# Side-chain choices in a minibinder for a MarR family regulator

The target is a MarR family transcriptional regulator from Pseudomonadota. The site is mostly helical and draws on both the N-terminal region and the C-terminal helices of the chain. The binder has 69 residues, arranged in three helices and a short tail.

Target sequence: MTQLYDAALAPCGLTVSQRSILVHIQRLGGSPTMSELAQAMVLDRSALARNVKPLERDGYLVQKPNAADGRSRLVEVTASGRAKLAESNALWRKAQRRFEDVYGPDRAAALRVALAEIYSDEFAQAFNRTAL

Starting binder: MSPNERLERLIRLLDESLQIALDNGDEGGAAAFQEMIEAAESFRTGSPEELKRAYTILREHFEFLAGSQ

The two are predicted to dock like this:
């Protein structure tokens, strides 16, 4: 349930999921394929496609044909999307500061490290096999 | 540290943080930590679909703690 973070972002009109999509596109160099974005976000392609639609409708991103591979599509954040992402950053930092005020900076850092380790290839390999 | 030990450490940190949230009356934080605990525990027994959902949930919380660009 991401309702807490959505409340923090409400003044700019983005959900946490929407902000996360825009952030990941930029981290991947600005023009990833849908497959690359889905992989980076650990999402099914269909789940990503559903989450991308509102952002495309509102003008925050576009999908483009990939000239190098006609079967894939590139996604790119628009100027409007970059402005919206920048607006969201101030709200995000304010929420993070409030979190650290309640839980302490040391606990916030420890949680950050522990969560980052979930995304290692070693961790994914260890637990993806338990599904058998 | 093994993947299982990393998962155990994460769950322990989340449990402690949940208690802090409850002690401070932070209902939003308590809900978030409980959601993260449930997501982390699903790595032990979850289907591939449940693991993907768990990654999504934990990623959103990680993005919050890691800070914006």
């Amino acid at each position: 349930m991401t309702q807490l973070y959505d409340a923090a972002l409400a003044p700019c009109g983005l959900t946490v999921s929407q902000r996360s999509i825009l952030v990941h596109i930029q981290r991947l160099g600005g023009s990833p394929t849908m497959s690359e974005l889905a992989q980076a976000m650990v999402l099914d392609r269909s789940a990503l496609a559903r989450n991308v639609k509102p952002l495309e409708r509102d003008g925050y991103l576009v999908q483009k044909p990939n000239a190098a591979d006609g079967r894939s599509r590139l996604v790119e954040v628009t100027a409007s999307g970059r402005a919206k992402l920048a607006e969201s950053n101030a709200l995000w930092r304010k929420a993070q500061r409030r979190f650290e005020d309640v839980y302490g900076p040391d606990r916030a850092a420890a949680l950050r490290v522990a969560l980052a380790e979930i995304y290692s290839d070693e961790f994914a390999q260890a637990f993806n096999r338990t599904a058998l | 540290m093994s993947p299982n030990e990393r998962l155990e450490r994460l769950i322990r940190l989340l449990d402690e943080s949940l208690q802090i949230a409850l002690d401070n009356g932070d209902e939003g934080g308590a809900a978030a930590f409980q959601e993260m605990i449930e997501a982390a525990e699903s790595f032990r027994t979850g289907s591939p679909e449940e693991l993907k959902r768990a990654y999504t949930i934990l990623r959103e919380h990680f993005e919050f703690l890691a800070g914006s660009q």

All structures and outcomes here reflect how a predictive model sees the interface, and none comes from an experiment. Each variant is made from, and compared with, the working design, meaning the best one so far. Mutated positions are always the binder's.

## Around the target's Tyr103 and Trp92

The first variant has aspartate in place of Glu16, leucine in place of Ser17, tyrosine in place of Gly29 and phenylalanine in place of Ser68, a combination computed to be favorable. Three small residues that hardly reached the target give way to larger ones that do. Leu17 lies against the target's Tyr103, Arg107 and Leu111, and Tyr29 against its Leu4, Tyr5, Phe99 and Tyr103. In the tail, Phe68 meets the target's Val23, His24 and Arg27. Asp16 loses the salt bridge to target Arg107. Added nonpolar burial probably explains the gain, though no single mutation can be credited. This becomes the working design.

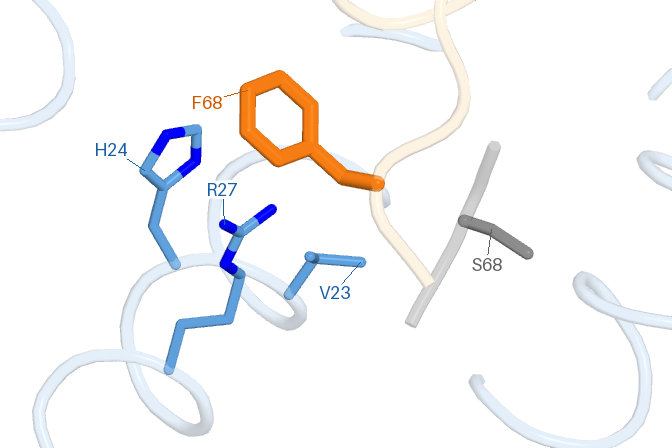
Phenylalanine in place of Ser68 near target Val23, His24 and Arg27, with the old side chain gray, the new one orange and target residues blue. In every panel, a dashed line is a polar contact in that particular model; only those that persist from model to model count as bonds in the text.

Restoring glutamate in place of Asp16 leaves predicted affinity essentially unchanged. The salt bridge to target Arg107 returns, while the one between binder Arg9 and target Glu117 disappears. Surface ion pairs compete with water and often contribute little, which may apply here. Asp16 stays.

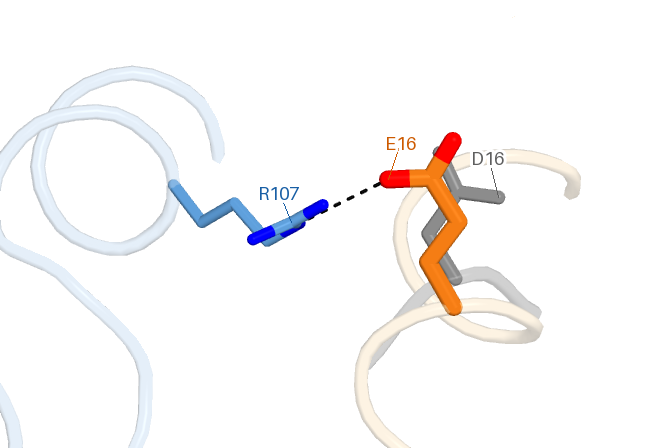
Glutamate in place of Asp16, beside target Arg107.

Tryptophan in place of Phe64, on helix 3, is expected to enhance affinity. Both rings occupy a pocket formed by the target's Tyr5, Ala8, Leu9, Val16 and Trp92. Tryptophan actually gives up contact with target Ala95 and a backbone hydrogen bond to Gln96, so the likely benefit is that its larger ring fills the space better. Trp64 joins the working design.

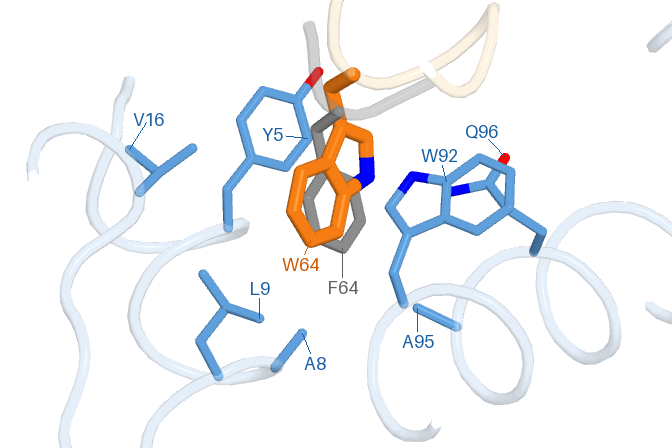
Tryptophan in place of Phe64, among target Tyr5, Ala8, Leu9, Val16 and Trp92.

Glutamate in place of Asp26, in the loop after helix 1, is computed to be unfavorable. Aspartate hydrogen-bonds to target Tyr103, whereas the longer glutamate pairs with target Arg98 and touches Val102. The charge is the same, so the short reach that suits Tyr103 seems to matter more than a new salt bridge.

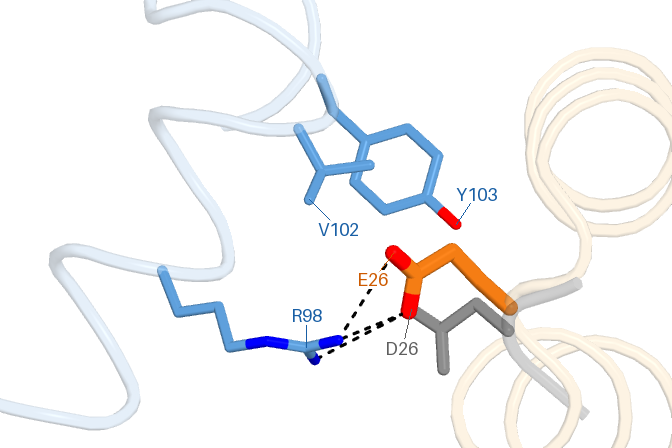
Glutamate in place of Asp26, with target Arg98, Val102 and Tyr103.

Combining asparagine in place of Arg6, isoleucine in place of Leu10, phenylalanine in place of Tyr29 and aspartate in place of Leu65 is expected to reduce affinity. The binder shifts on the target. Position 6 loses its salt bridge to target Glu122, position 10 loses target Leu115, and position 29 loses target Tyr103. Leu65 lay against the target's Phe99 and Leu111, but aspartate finds no stable partner. A charge facing that oily surface is a plausible culprit, although it is not tested alone.

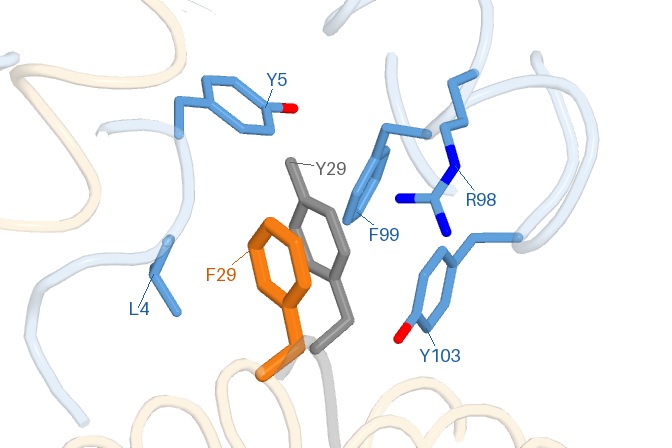
Phenylalanine in place of Tyr29, near target Leu4, Tyr5, Phe99 and Tyr103.

## Helix 3 and the target's Tyr5 and Tyr119

A variant with glutamine in place of Arg6, threonine in place of Glu27, methionine in place of Glu60 and tyrosine in place of Phe62 is computed to be favorable. Glu60 only grazed the target's N-terminus, whereas the flexible, nonpolar methionine settles against its Met1, Thr2 and Tyr5. Tyr62 keeps the old contacts with target Leu115, Ala116 and Tyr119. Gln6 rests on target Glu117, giving up the Glu122 salt bridge and Phe123, and position 27 still has no lasting contact. Met60 is the most visible gain, but the credit is shared, and all four mutations are carried forward.

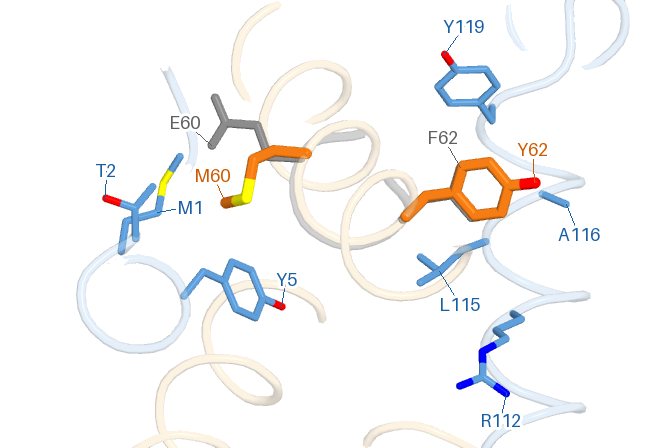
Tyrosine in place of Phe62 and methionine in place of Glu60, with target Met1, Thr2, Tyr5, Leu115, Ala116 and Tyr119.

Histidine in place of Tyr29, arginine in place of Lys52, tryptophan in place of Tyr62 and phenylalanine in place of Trp64 are together expected to reduce affinity. His29 and Trp62 keep their predecessors' partners, and Arg52 reaches target Leu132. Phe64 loses the target's Ala8 and Val16 while regaining Ala95 and Gln96. Undoing the earlier tryptophan gain may be enough to explain the result.

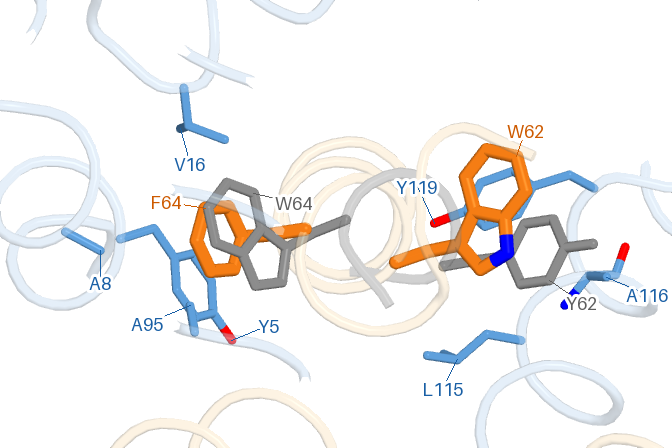
Phenylalanine in place of Trp64 and tryptophan in place of Tyr62, with target Tyr5, Ala8, Val16, Leu115 and Tyr119.

The next variant, with glutamine in place of Leu13, tyrosine in place of Leu51, asparagine in place of Leu58 and leucine in place of Arg59, is computed to be unfavorable. The polar residues at 13 and 58 lose target Leu111 and Ile118, respectively. Leucine at 59 cannot make arginine's side-chain hydrogen bonds to target Tyr119 and the Ala40 backbone. Tyr51 picks up target Phe127 and Arg129, apparently too little to compensate.

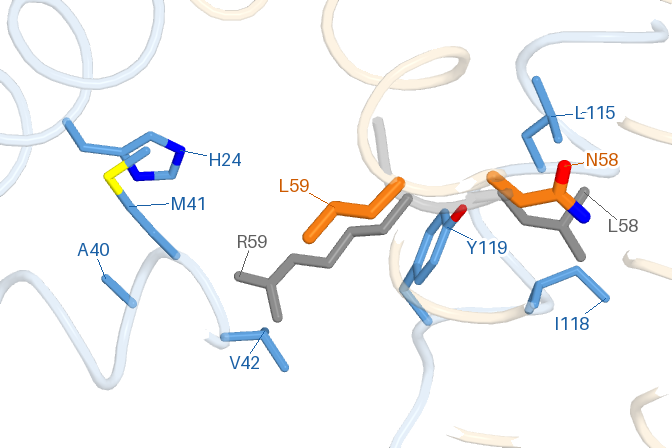
Leucine in place of Arg59 and asparagine in place of Leu58, near target Ala40, Val42, Ile118 and Tyr119.

Affinity is also expected to fall with leucine in place of Gly28, arginine in place of Glu35, leucine in place of Glu63 and phenylalanine in place of Trp64. Leu28 gains packing on target Leu4, and position 35 stays on target Met1. However, Leu63 forfeits glutamate's hydrogen bonds to the target's His24 and Tyr119, and Phe64 loses its Ala8 and Leu9. Either loss could be responsible.

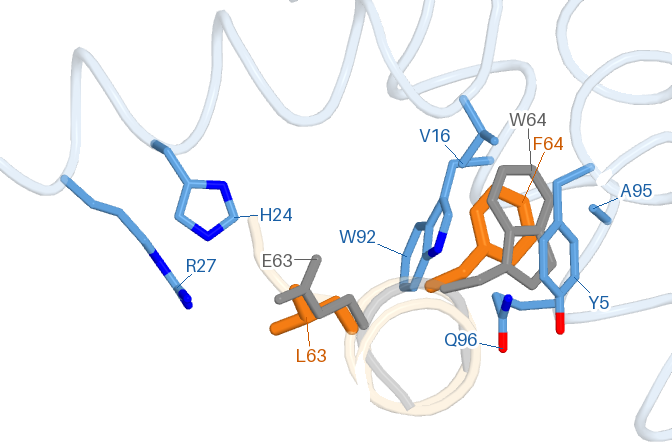
Phenylalanine in place of Trp64 and leucine in place of Glu63, with target Tyr5, Val16, His24 and Trp92.

## The leucines of helix 1 and both ends of helix 3

Introducing glutamate in place of Leu14, valine in place of Leu17, tryptophan in place of Tyr29 and glutamine in place of Glu35 is computed to be unfavorable. Both leucines touched target Leu111, and neither the charged glutamate nor the shorter valine preserves that packing. Trp29 adds target Tyr5, and Gln35 stays on target Met1. Uncovering Leu111 is a reasonable explanation.

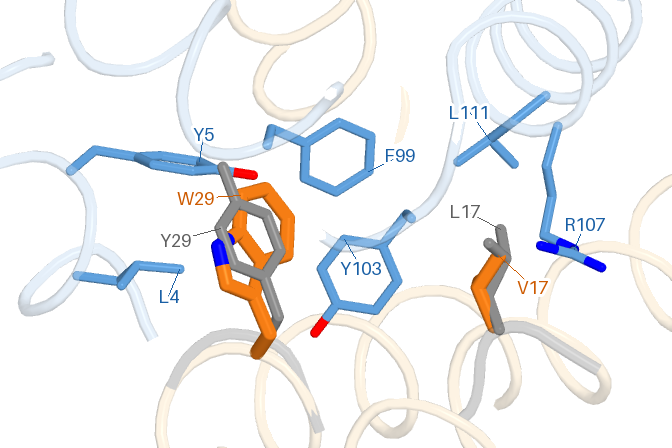
Tryptophan in place of Tyr29 and valine in place of Leu17, with target Tyr5, Phe99, Tyr103, Arg107 and Leu111.

Phenylalanine in place of Leu10, alanine in place of Leu13, glutamate in place of Ala66 and tyrosine in place of Phe68 are jointly expected to reduce affinity. Phe10 keeps the target's Ala114, Leu115 and Ile118, but Ala13 is too short to reach its Ala110 and Leu111. Position 66 remains peripheral. Tyr68 moves toward target Val23 and His24, losing Tyr119 and a backbone hydrogen bond to Arg19. Here too, thinner cover over Leu111 may contribute.

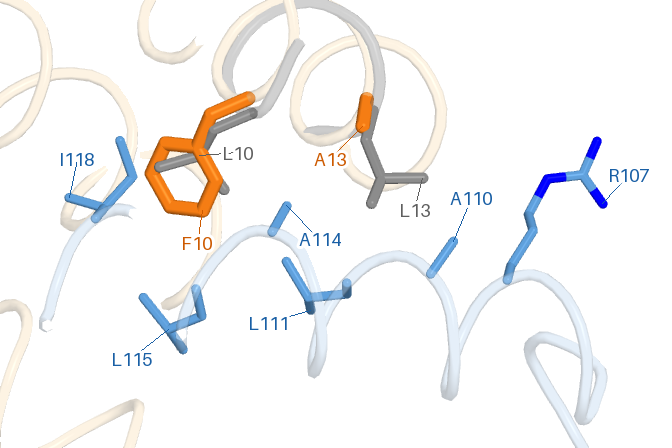
Phenylalanine in place of Leu10 and alanine in place of Leu13, facing target Ala110, Leu111, Ala114, Leu115 and Ile118.

On its own, phenylalanine in place of Trp64 is computed to be unfavorable. The smaller ring loses the target's Ala8 and Val16, and recovering Ala95 and the backbone hydrogen bond to Gln96 does not make up for it. The swap has now been isolated in both directions, and both results favor tryptophan.

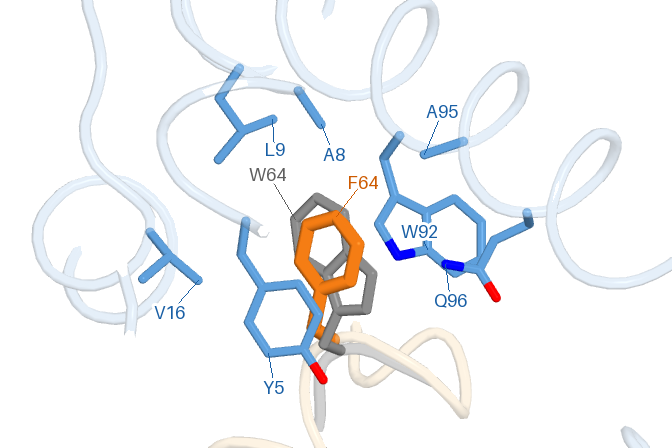
Phenylalanine in place of Trp64, with target Tyr5, Ala8, Leu9, Val16, Trp92, Ala95 and Gln96.

Arginine in place of Lys52 is computed to be about neutral. Lysine only brushes target Val42, and arginine leans on target Ala131. This position near the start of helix 3 appears to accept either long basic side chain, and Lys52 is retained.

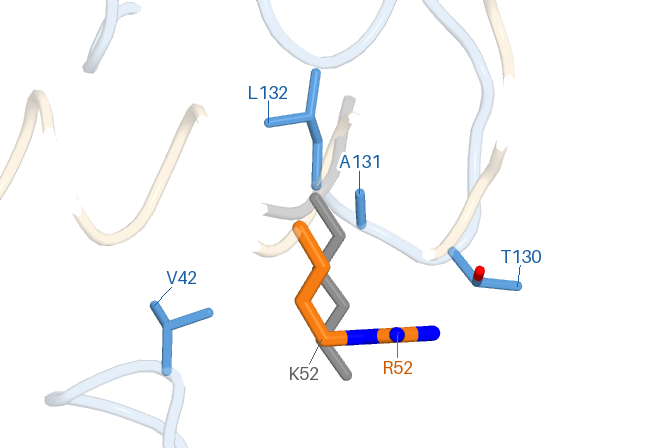
Arginine in place of Lys52, near target Val42 and Ala131.

## Helix 2, the loops and neighboring contacts

A variant carrying aspartate in place of Leu14, tyrosine in place of Met36, methionine in place of Phe43 and aspartate in place of Glu63 is expected to reduce affinity sharply. Asp14 nearly loses target Leu111, and Tyr36 leaves target Leu115 to hydrogen-bond with Tyr5. Met43 still meets target Phe123 and Phe127. The shorter Asp63 bonds to target Ser20 instead of His24 and Tyr119. The large drop probably reflects several losses adding up.

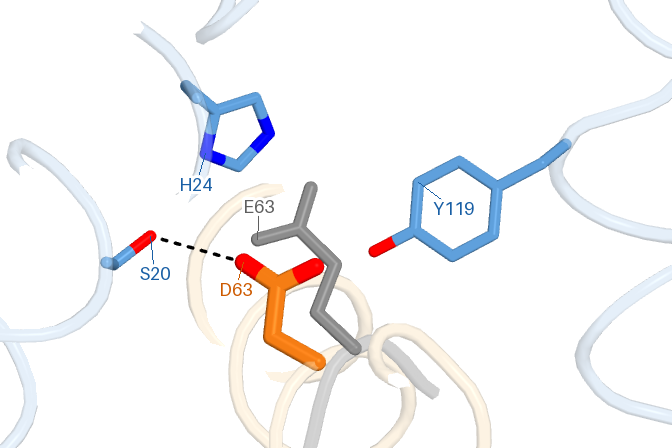
Aspartate in place of Glu63, with target Ser20, His24 and Tyr119.

Tyrosine in place of Asp26, glutamate in place of Gly28, methionine in place of Tyr29 and alanine in place of Phe68 form a set computed to be strongly unfavorable. Tyr26 touches target Val102 but lacks the hydrogen bond to Tyr103, much like the earlier glutamate. Glu28 hardly engages, and Met29 keeps tyrosine's partners. Ala68 rests on target Trp92, abandoning Arg19, Arg27 and Tyr119. The loop and tail losses are the likeliest causes.

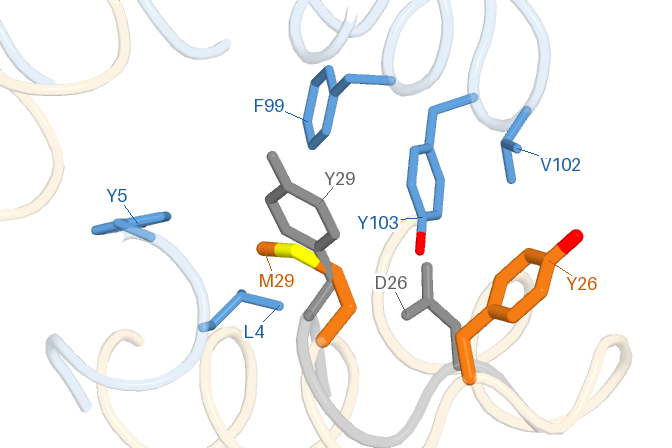
Methionine in place of Tyr29 and tyrosine in place of Asp26, with target Leu4, Phe99, Val102 and Tyr103.

Glutamate in place of His61, on helix 3, is expected to reduce affinity. It keeps both the hydrogen bond and the packing with target Tyr5 and adds target Met1, although binder Met60 loses Tyr5. These contacts do not clearly explain the result. Partly burying a negative charge may be the cost.

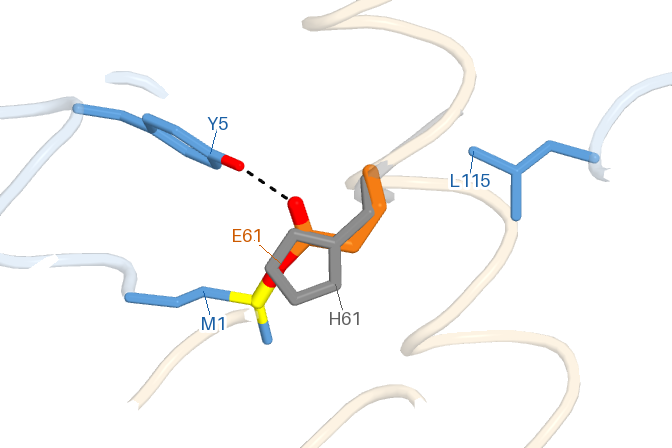
Glutamate in place of His61, near target Met1, Tyr5 and Leu115.

With leucine in place of Phe43, phenylalanine in place of Leu51, phenylalanine in place of Trp64 and leucine in place of Phe68, the variant is computed to be unfavorable. Leu43 loses target Phe127, which Phe51 picks up along with Arg129. Leu68 exchanges target Tyr119 for Val23. Phe64 again loses target Ala8 and Val16, and since that mutation is unfavorable alone, the other three cannot be judged.

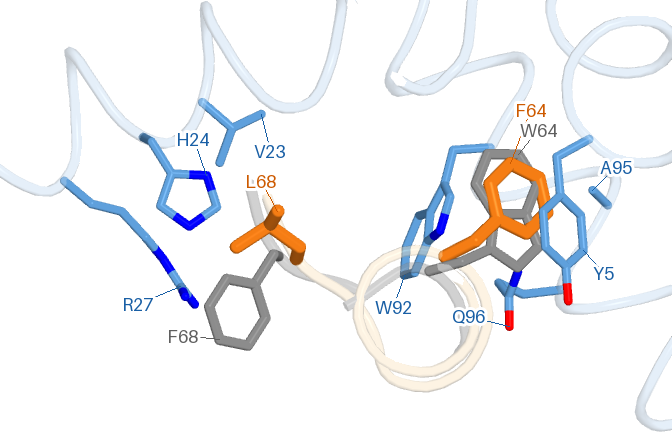
Phenylalanine in place of Trp64 and leucine in place of Phe68, with target Tyr5, Val23, Arg27 and Trp92.

Isoleucine in place of Ala21, on helix 1, is expected to reduce affinity. Position 21 still touches target Tyr103, but the binder's Leu17, Tyr29 and Phe33 all lose that ring. The bulky, branched side chain seems to wedge into a space where alanine lets its neighbors close in.

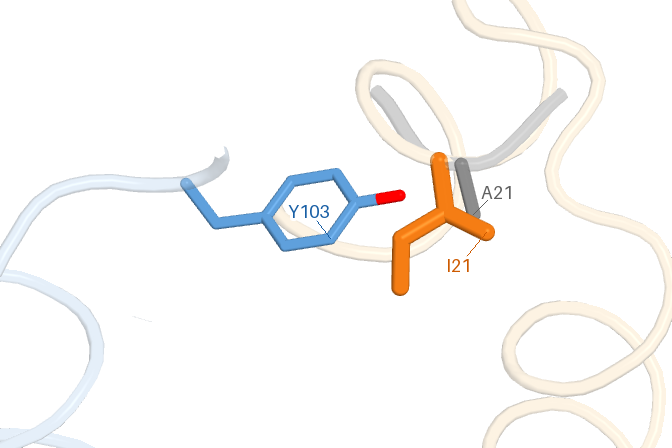
Isoleucine in place of Ala21, against target Tyr103.

Glycine in place of Tyr29, phenylalanine in place of Tyr62, aspartate in place of Gly67 and serine in place of Phe68 are together computed to be highly unfavorable. Gly29 gives up the packing on the target's Leu4, Phe99 and Tyr103, and Phe62 loses its Tyr119. Ser68 turns to target Trp92, away from Arg19, Arg27 and Tyr119. Asp67 forms salt bridges with target Arg19 and Arg27, but these apparently cannot replace the lost aromatic packing.

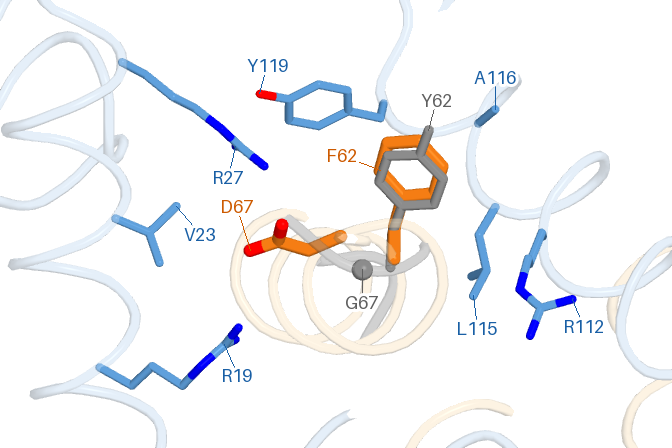
Phenylalanine in place of Tyr62 and aspartate in place of Gly67, with target Arg19, Arg27, Leu115, Ala116 and Tyr119.

## What this target wants from a binder

The best design overall is the working design reached with the sixth variant. It carries Gln6, Asp16, Leu17, Thr27, Tyr29, Met60, Tyr62, Trp64 and Phe68. It is computed to be far more favorable than the start, and its interface is predicted with confidence.

Final binder: MSPNEQLERLIRLLDDLLQIALDNGDTGYAAAFQEMIEAAESFRTGSPEELKRAYTILRMHYEWLAGFQ

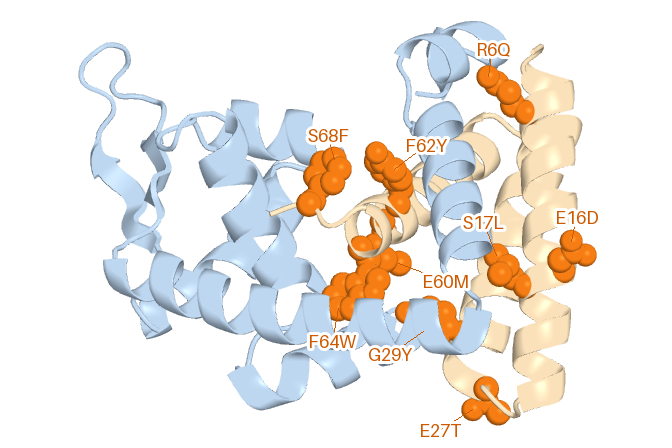
The final complex, with the target pale blue, the binder pale orange and the side chains that differ from the start as orange spheres.

The predictions favor a broad nonpolar face with a few well-placed hydrogen bonds. The firmest evidence comes from single mutations. Binder position 64 prefers tryptophan to phenylalanine in the pocket between target Tyr5 and Trp92. Target Tyr103 is best served by a small alanine at 21 and a short aspartate at 26, and histidine beats glutamate at 61, beside target Tyr5.

The combined variants give less certain guidance. They favor leucines at binder positions 10, 13, 14, 17, 58 and 65, over the target's stretch from Ala110 to Ile118. They also favor Tyr29 by target Phe99 and Tyr103, Phe43 on target Phe123 and Phe127, Met60 on the target's N-terminus, and Phe68 by target Arg27. Around target Tyr119, the binder's Tyr62 supplies packing, while its long polar Arg59 and Glu63 supply hydrogen bonds.

The predictions argue against putting charges on the target's Leu111 patch, shrinking the large aromatics or crowding target Tyr103. Binder positions 16 and 52 tolerate conservative swaps, and the new surface salt bridges tried here bring no computed gain.